User: The target is an N-acetyltransferase from Pseudomonadota.

Its sequence is MIEWRFRDATEDDFEPLLAIRIDVMREHLERVFRYKPSRARRIFREHFAEPGMRAIMIEGELGGCVAFRKGADAIKLDSFYLHRRHHNSGLGTIILKVLLAEADAAGLPVRLDVLTGSKADRFYLRHGFVKLSEDEIEGHYERPPPPPAGAPPPITGEE

The starting minibinder is GFTEEEKKIMKEVREVLEEIKKDIKNSSDEEFDKLFNLYKKHPHLVKEVIKEMKDPKLKEFFKVLLAFNKGMAAFFARLIQ

The predicted pose of the binder on its target:
């Protein structure tokens, strides 16, 4: 099992995480448009500055990030990227399960958005997320909290 | 049917998209900020303008630009599995 852990992101993580973000998006960026590096930096700076950004340390090295932003009514999951060397390794599943366990402990739903037409939604659907809506740009997904302990099971045929 | 106010906002969105389209590489941060602010205030109307675009590469560019700016969880399944 690959050793990994969360820690809070710090300013020293900004440039390495920006590089990971650009690299994992490079195939898409090269296909659809020329990208201005200053614009990518500005966008990520805004996301990096918001509370809840976590570095993902993998075998002692910075290997990715995820934003897990607790609000009053829900937790927003976004900016979930792993370094390319960790893709298709099962690590994303392990990390997501830990995050969902945190949400369960807080009694809160988790919400996220997925680019419309991407296959990333299959991953989240397998982990209890439900598509709430979709438009031309994004699908909106929610993983509801578990029912309260001792709650009776849902009646058959419920949608 | 859109209201006259909504049509006015959609016209503003089209103008901003046209300015960005003229020189995507060198677009000012001001034009980008205008688009993002319009998207924050009127996401439905911005999506409608993008939906009507005919050029599939340009449509995909703006879809990715807006999604990238929102910090979406993932664009492709293999990025996080």
């Amino acid at each position: 099992m690959i050793e990994w852990r969360f820690r809070d992101a710090t300013e020293d993580d900004f440039e390495p995480l920006l590089a990971i973000r650009i690299d994992v998006m490079r195939e898409h960026l090269e296909r659809v448009f020329r990208y201005k590096p200053s614009r990518a930096r500005r966008i990520f700076r805004e996301h990096f500055a918001e509370p809840g950004m976590r570095a993902i340390m993998i075998e002692g090295e910075l290997g990715g990030c995820v934003a897990f932003r607790k609000g009053a009514d829900a937790i927003k999951l976004d900016s979930f990227y792993l370094h390319r060397r960790h893709h298709n390794s099962g690590l994303g599943t392990i990390i997501l399960k830990v995050l969902l366990a945190e949400a369960d402990a807080a009694g809160l739903p988790v919400r996220l958005d997925v680019l419309t037409g991407s296959k990333a939604d299959r991953f989240y659907l397998r982990h209890g997320f439900v598509k709430l809506s979709e438009d031309e740009i994004e699908g909106h997904y929610e993983r509801p909290p578990p029912p309260p302990a001792g709650a009776p099971p849902p009646i058959t045929g419920e949608e | 049917g859109f209201t006259e106010e909504e049509k006015k906002i959609m016209k503003e969105v089209r103008e901003v998209l046209e300015e960005i389209k003229k020189d995507i590489k060198n677009s000012s941060d001001e034009e980008f900020d205008k688009l993002f602010n319009l998207y924050k205030k009127h996401p439905h109307l911005v999506k409608e303008v993008i939906k009507e675009m005919k050029d599939p590469k340009l449509k995909e560019f703006f879809k990715v630009l807006l999604a990238f700016n929102k910090g979406m969880a993932a664009f492709f399944a293999r990025l996080i599995q």

What is the site like?

Reply: It combines hydrophobic target residues, including M25, V32, F33, I43, L115 and I137, with basic ones such as R39 and an acidic group of D113, D135, E136 and E138. All structures and binding outcomes here are computational estimates, not measurements.

User: What does A to G at position 74, in the binder's C-terminal tail, do?

Reply: Computed binding holds steady, so the start remains the parent. Alanine only grazes the target, and glycine adds a backbone hydrogen bond with target D113 to no evident benefit.

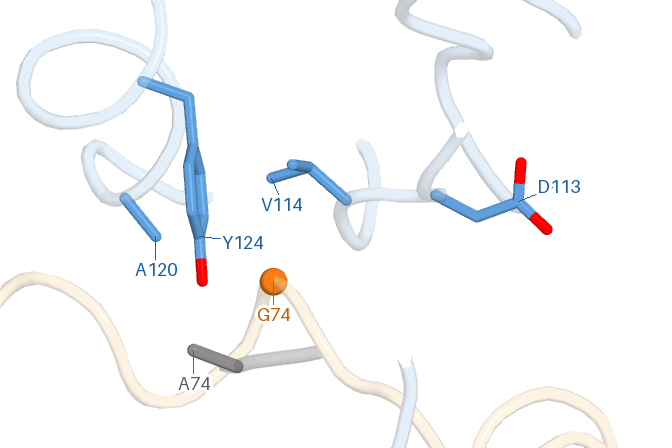
A to G at position 74 near target D113 and Y124, with the old side chain gray, the new one orange and target residues blue. Each close-up shows one of several predicted models, with close polar atoms joined by dashes; the text follows the consensus of the predictions, so the two can differ.

User: And G to K at position 71, where the tail begins?

Reply: It is predicted to be harmless, but is not kept. Glycine's backbone bonds to target H47 and S79, while lysine forms a salt bridge with target E50 but approaches the positive R69. These effects may cancel.

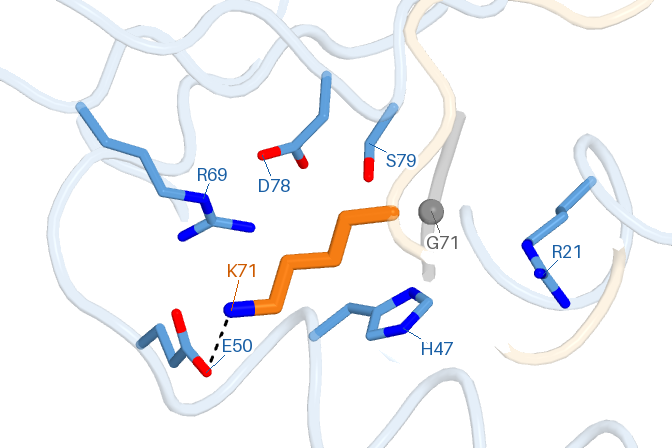
G to K at position 71, with target H47, E50, R69 and S79.

User: What about A to S at position 77, further along?

Reply: The variant ties with the parent in silico and is set aside. Alanine merely brushes target A120 and serine finds no lasting partner, so little seems at stake.

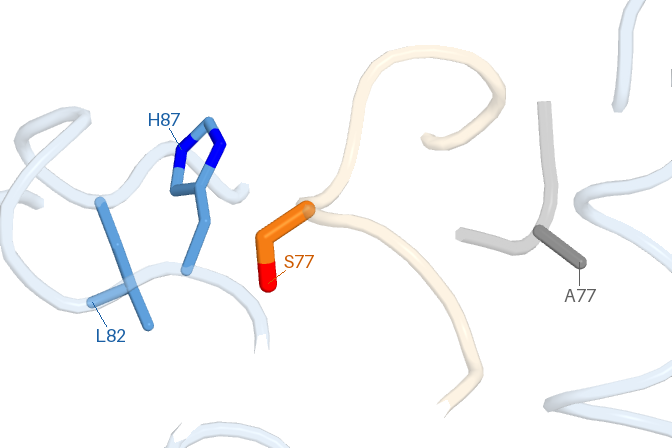
A to S at position 77, with target L82 and H87.

User: Suppose the tail takes both A to S at position 73 and F to V at position 75?

Reply: Predicted binding is about the same, and the parent stays. Position 73 trades contacts with target L77, L112 and Y124 for D78 and a hydrogen bond to the S79 backbone. Valine loses target M25 but preserves a hydrophobic contact with L115.

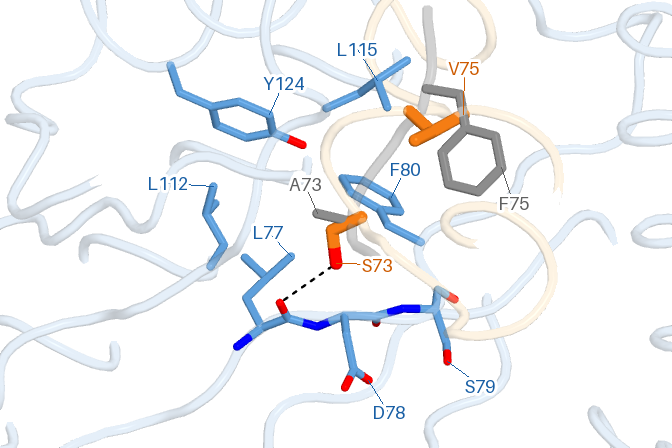
A to S at position 73 and F to V at position 75, with target D78, S79 and L115.

User: How does K to E at position 25, in a binder loop, fare?

Reply: It is predicted to be neutral and is not retained. Lysine sits near the like-charged target R34, whereas glutamate skims Y35 and K36. Any repulsion relieved seems minor.

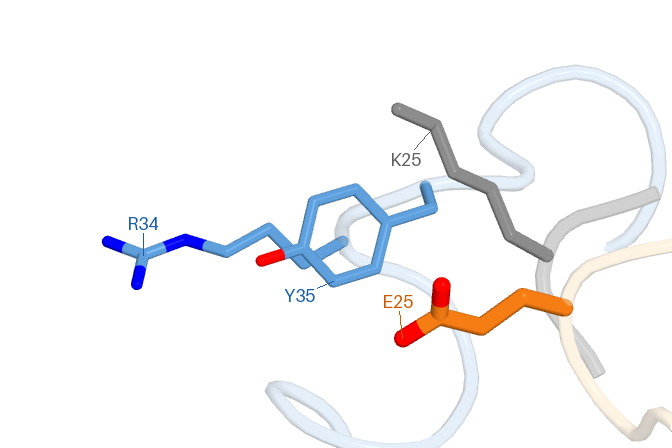
K to E at position 25, with target R34 and Y35.

User: And F to I at position 68, in helix 4?

Reply: Computed binding hardly moves, so phenylalanine stays. Both side chains lie against target M25 and I43, and isoleucine exchanges R21, Y35 and A40 for L29 and V32. An aromatic ring appears optional in this hydrophobic patch.

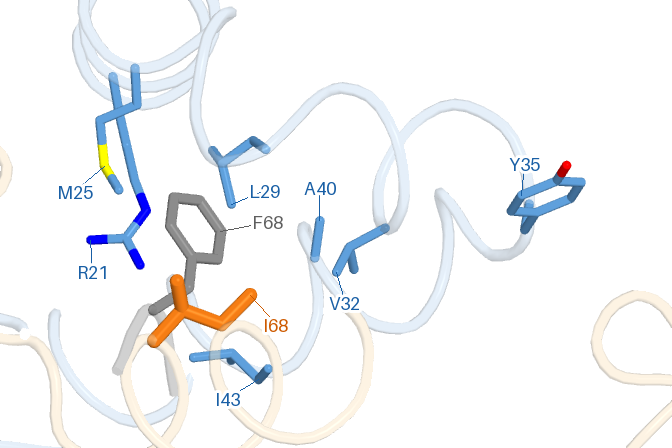
F to I at position 68, with target M25, L29, V32 and I43.

User: What of K to G at loop position 54 with F to Y at position 61, in helix 4?

Reply: The pair is predicted to improve binding, and this variant becomes the parent. Tyrosine covers target V32 as well as the F33 that phenylalanine touches. Position 54 has no stable target contact either way. The broader ring contact may help, but neither mutation is tested alone.

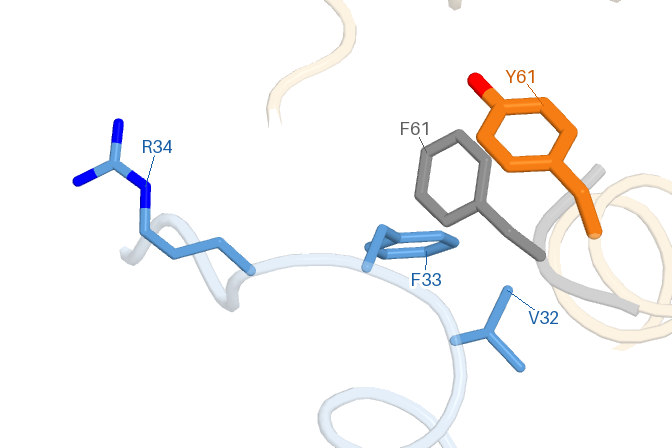
F to Y at position 61, with target V32, F33 and R34.

User: What happens with F to P at position 76, in the tail?

Reply: Computed binding goes up, and the mutation is carried forward. Phenylalanine rests on target M25 while proline has no steady partner, so the local contacts do not explain the gain. Proline may restrict the tail to a useful shape, and binder M72 now reaches target V114.

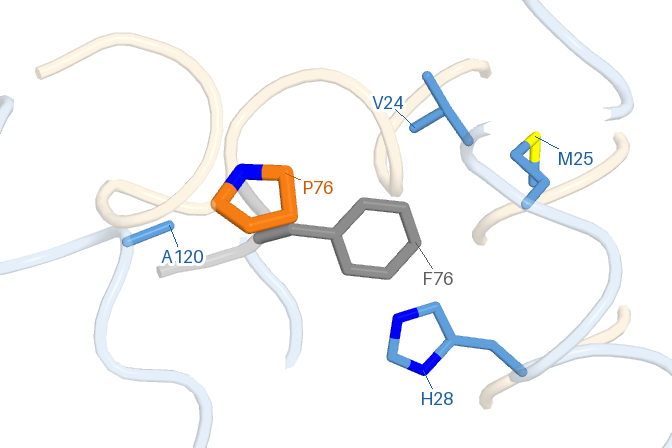
F to P at position 76, with target V24, M25 and H28.

User: And L to Y at position 65, in helix 4?

Reply: It makes no clear difference in silico, and the parent stands. Leucine has no regular contact with the target, and tyrosine only just reaches its F33.

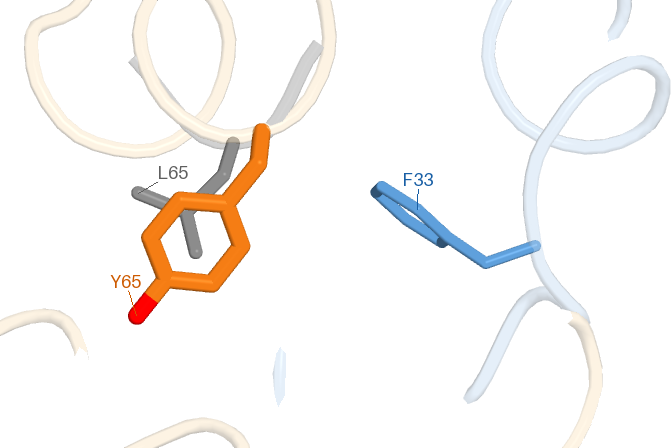
L to Y at position 65, with target F33.

User: How about N to L at position 69 with K to N at position 70, at that helix's end?

Reply: Together they are predicted to impair binding and are dropped. Leucine adds contact with target I43, but position 70 exchanges salt bridges to target D113 and E138 for a backbone bond with S79. Lost charge pairing is a plausible cause, though it is not isolated.

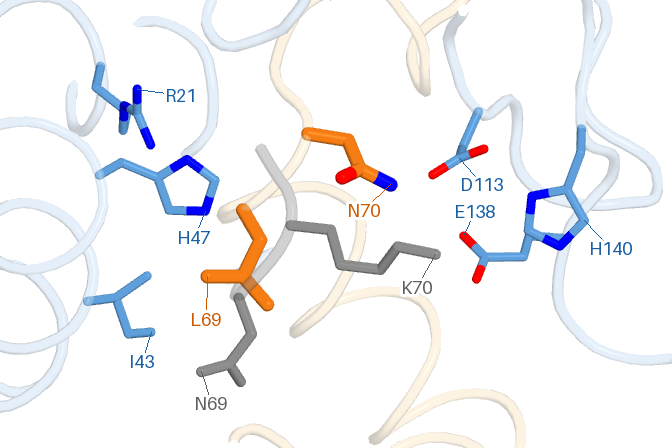
N to L at position 69 and K to N at position 70, with target I43, D113 and E138.

User: What about D to L at position 33, in helix 2, with Y to A at position 61?

Reply: This variant underperforms the parent in silico and is not kept. Leucine touches target R42 but cannot replace aspartate's salt bridge, and alanine retains target F33 while losing V32. Either loss could matter.

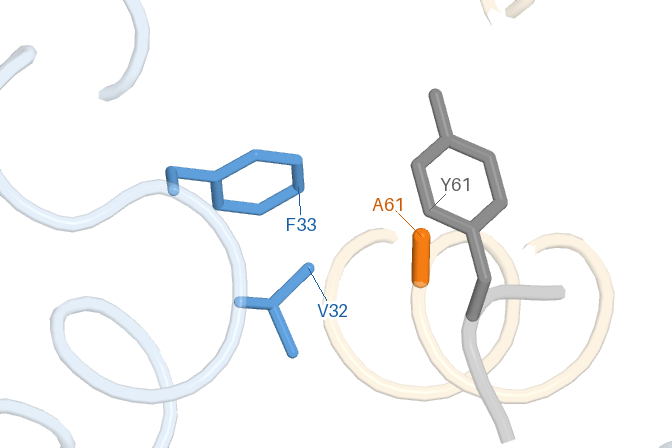
Y to A at position 61, with target V32 and F33.

User: And F to D at position 62, in helix 4?

Reply: Computed binding goes down sharply, so the parent stays. Phenylalanine lies against target I137, a nonpolar surface that probably suits a carboxylate poorly. The variant cannot be placed reliably, leaving its contacts unknown.

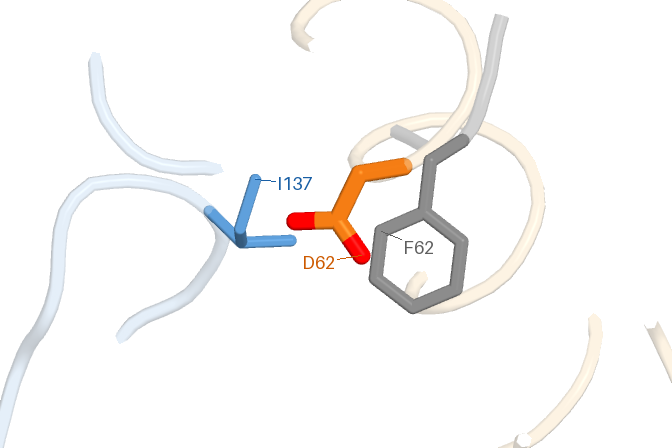
F to D at position 62, overlaid on the parent's pose beside target I137.

User: What does K to R at position 47, in helix 3, do?

Reply: It is predicted to be very harmful and is discarded. Lysine forms salt bridges with target D135 and E138, but arginine keeps only the latter, and binder Y39 loses its hydrogen bond to that glutamate. Shape seems to matter here as well as charge.

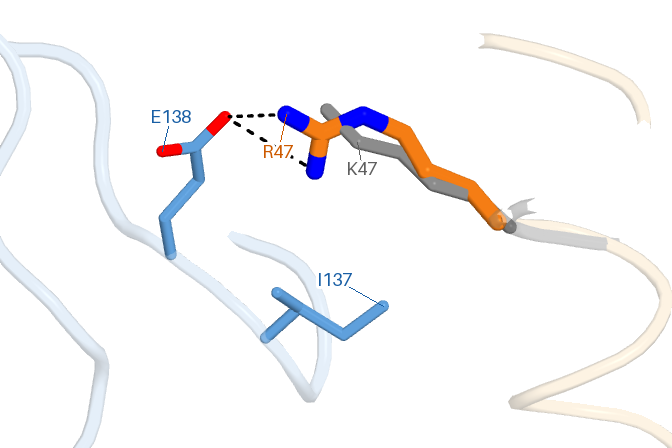
K to R at position 47, with target I137 and E138.

User: And F to R at position 75?

Reply: The mutation is predicted to diminish binding greatly and is left behind. In this parent the ring sits against target F80, whereas arginine only grazes N88. The tail may have lost a hydrophobic anchor, which valine could still supply in the starting design.

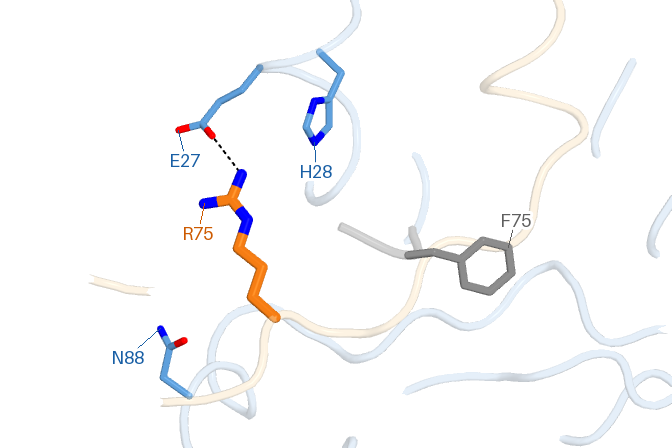
F to R at position 75, with target E27, H28 and N88.

User: How does D to E at position 29, in helix 2, fare with F to S at position 68?

Reply: Computed binding goes down, and neither is kept. Glutamate swaps salt bridges with target K36 and R39 for one with R42. Serine keeps the backbone bond to target R21 but loses most of the ring's packing, including M25 and I43. Since isoleucine is tolerated there, lost hydrophobic bulk is a likely factor, though glutamate may contribute.

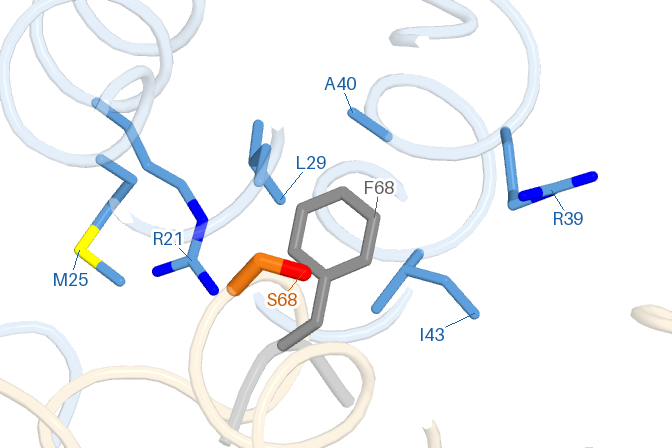
F to S at position 68, with target R21, M25, L29 and I43.

User: What about K to I at position 63, in helix 4, with G to L at position 71?

Reply: The variant badly underperforms in silico, leaving the parent in place. Isoleucine loses lysine's contact with target I137 and its hydrogen bond to the T116 backbone. Leucine meets target L77, D78 and L112 instead of bonding to S79, and the binder shifts. Position 71 accepts lysine in the starting design, so losing glycine need not be the cause.

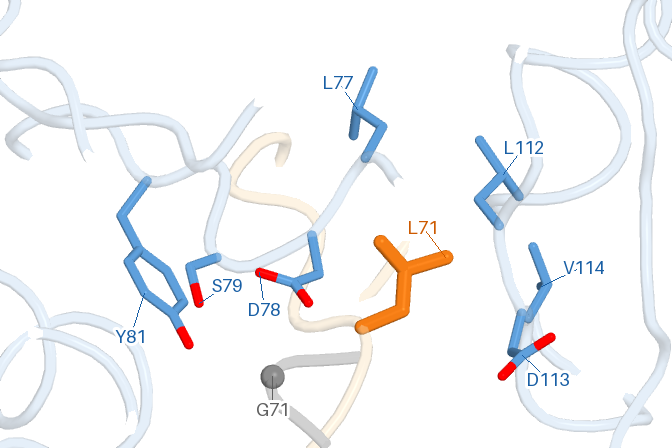
G to L at position 71, with target L77, D78, S79 and L112.

User: And F to D at position 75 with I to L at position 80, near the tail's tip?

Reply: They are predicted to impair binding severely and are dropped. Aspartate gives up target F80 and scarcely reaches A120, while position 80 moves from target F123 to H28 and L115. This fits a hydrophobic preference at 75, although leucine may share responsibility.

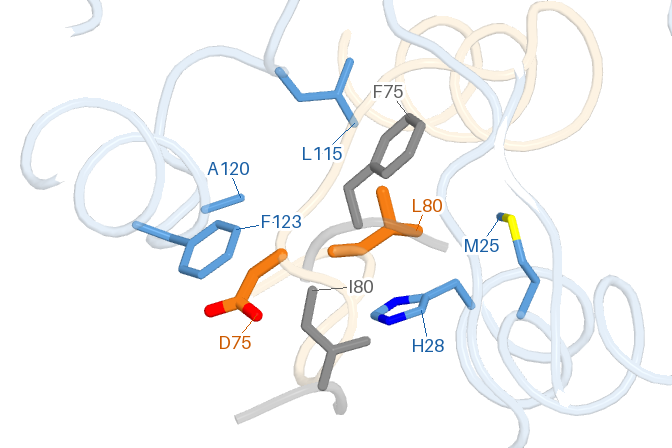
F to D at position 75 and I to L at position 80, with target H28, L115, A120 and F123.

User: What does A to G at position 74 do on the current parent?

Reply: Here it is predicted to boost binding, and it is kept. Alanine has no stable contact, while glycine lightly touches target S118, A120 and Y124. Nearby, binder A73 gains a backbone bond to target Y124, and binder F75 and P76 meet target L115 and H28, respectively. Glycine may let the proline-containing tail settle, which could explain why it is neutral in the starting design.

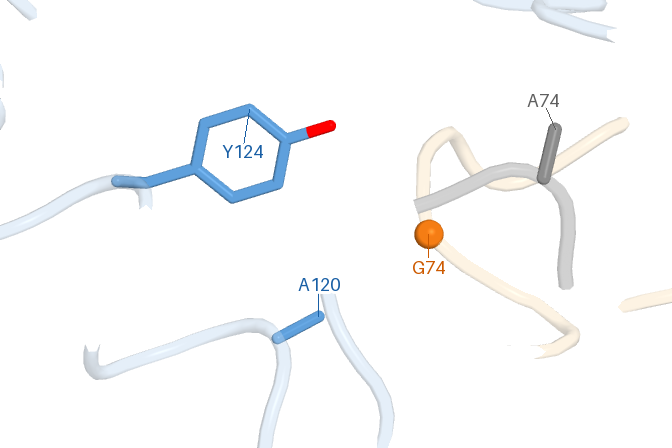
A to G at position 74, with target A120 and Y124.

User: And L to G at position 66, in helix 4, with R to N at position 78, in the tail?

Reply: Computed binding goes down steeply, so neither is adopted. Leucine has only glancing contact with target I137 and E138, and glycine has none, but glycine may also destabilize the helix. Asparagine replaces arginine's hydrogen bond to target H28 with a backbone bond to H87. The two effects cannot be separated.

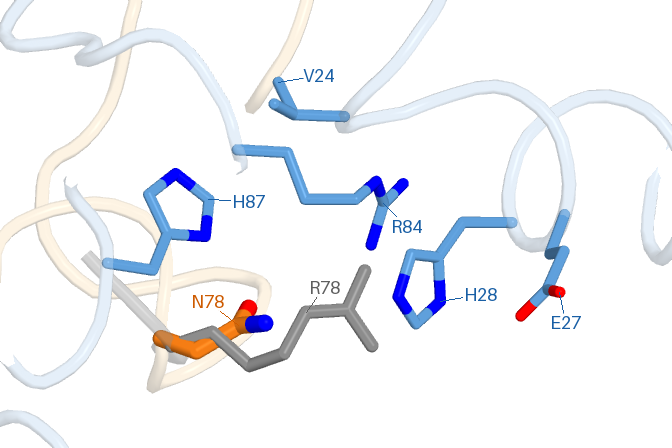
R to N at position 78, with target H28, R84 and H87.

User: Which design ranks highest overall?

Reply: The one with G at position 54, Y at 61, G at 74 and P at 76, which far outperforms the start in silico.

Its sequence is GFTEEEKKIMKEVREVLEEIKKDIKNSSDEEFDKLFNLYKKHPHLVKEVIKEMGDPKLKEYFKVLLAFNKGMAGFPARLIQ

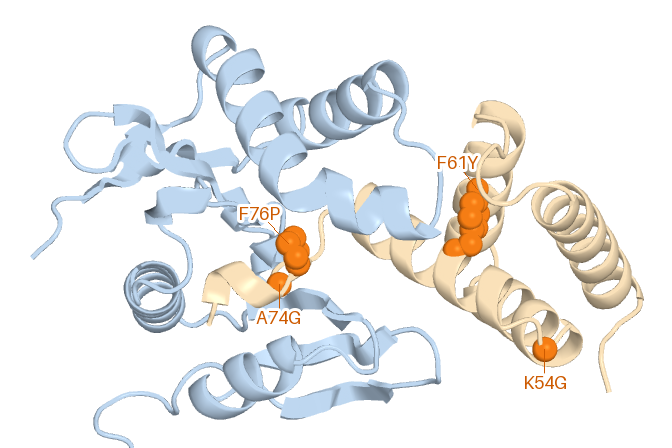
The whole final complex, with the target pale blue, the binder pale orange and side chains that differ from the start as orange spheres.

User: What does this target want from a binder?

Reply: The predictions favor hydrophobic side chains at binder position 62 against target I137, at 68 against M25 and I43, and at 75 near M25 and L115. They also favor tyrosine at 61 over target V32 and F33, with the gain seen only alongside glycine at 54.

Around these, they favor complementary charges, most clearly lysine at binder position 47 facing target D135 and E138. Paired mutations give weaker support for lysines at 63 and 70, and for aspartates at 29 and 33 facing target K36, R39 and R42. The tail fares best with glycine at 74 and proline at 76 together.

They argue against aspartate at 62, either charge at 75 and arginine at 47, and more tentatively against very small side chains at 61, 66 and 68.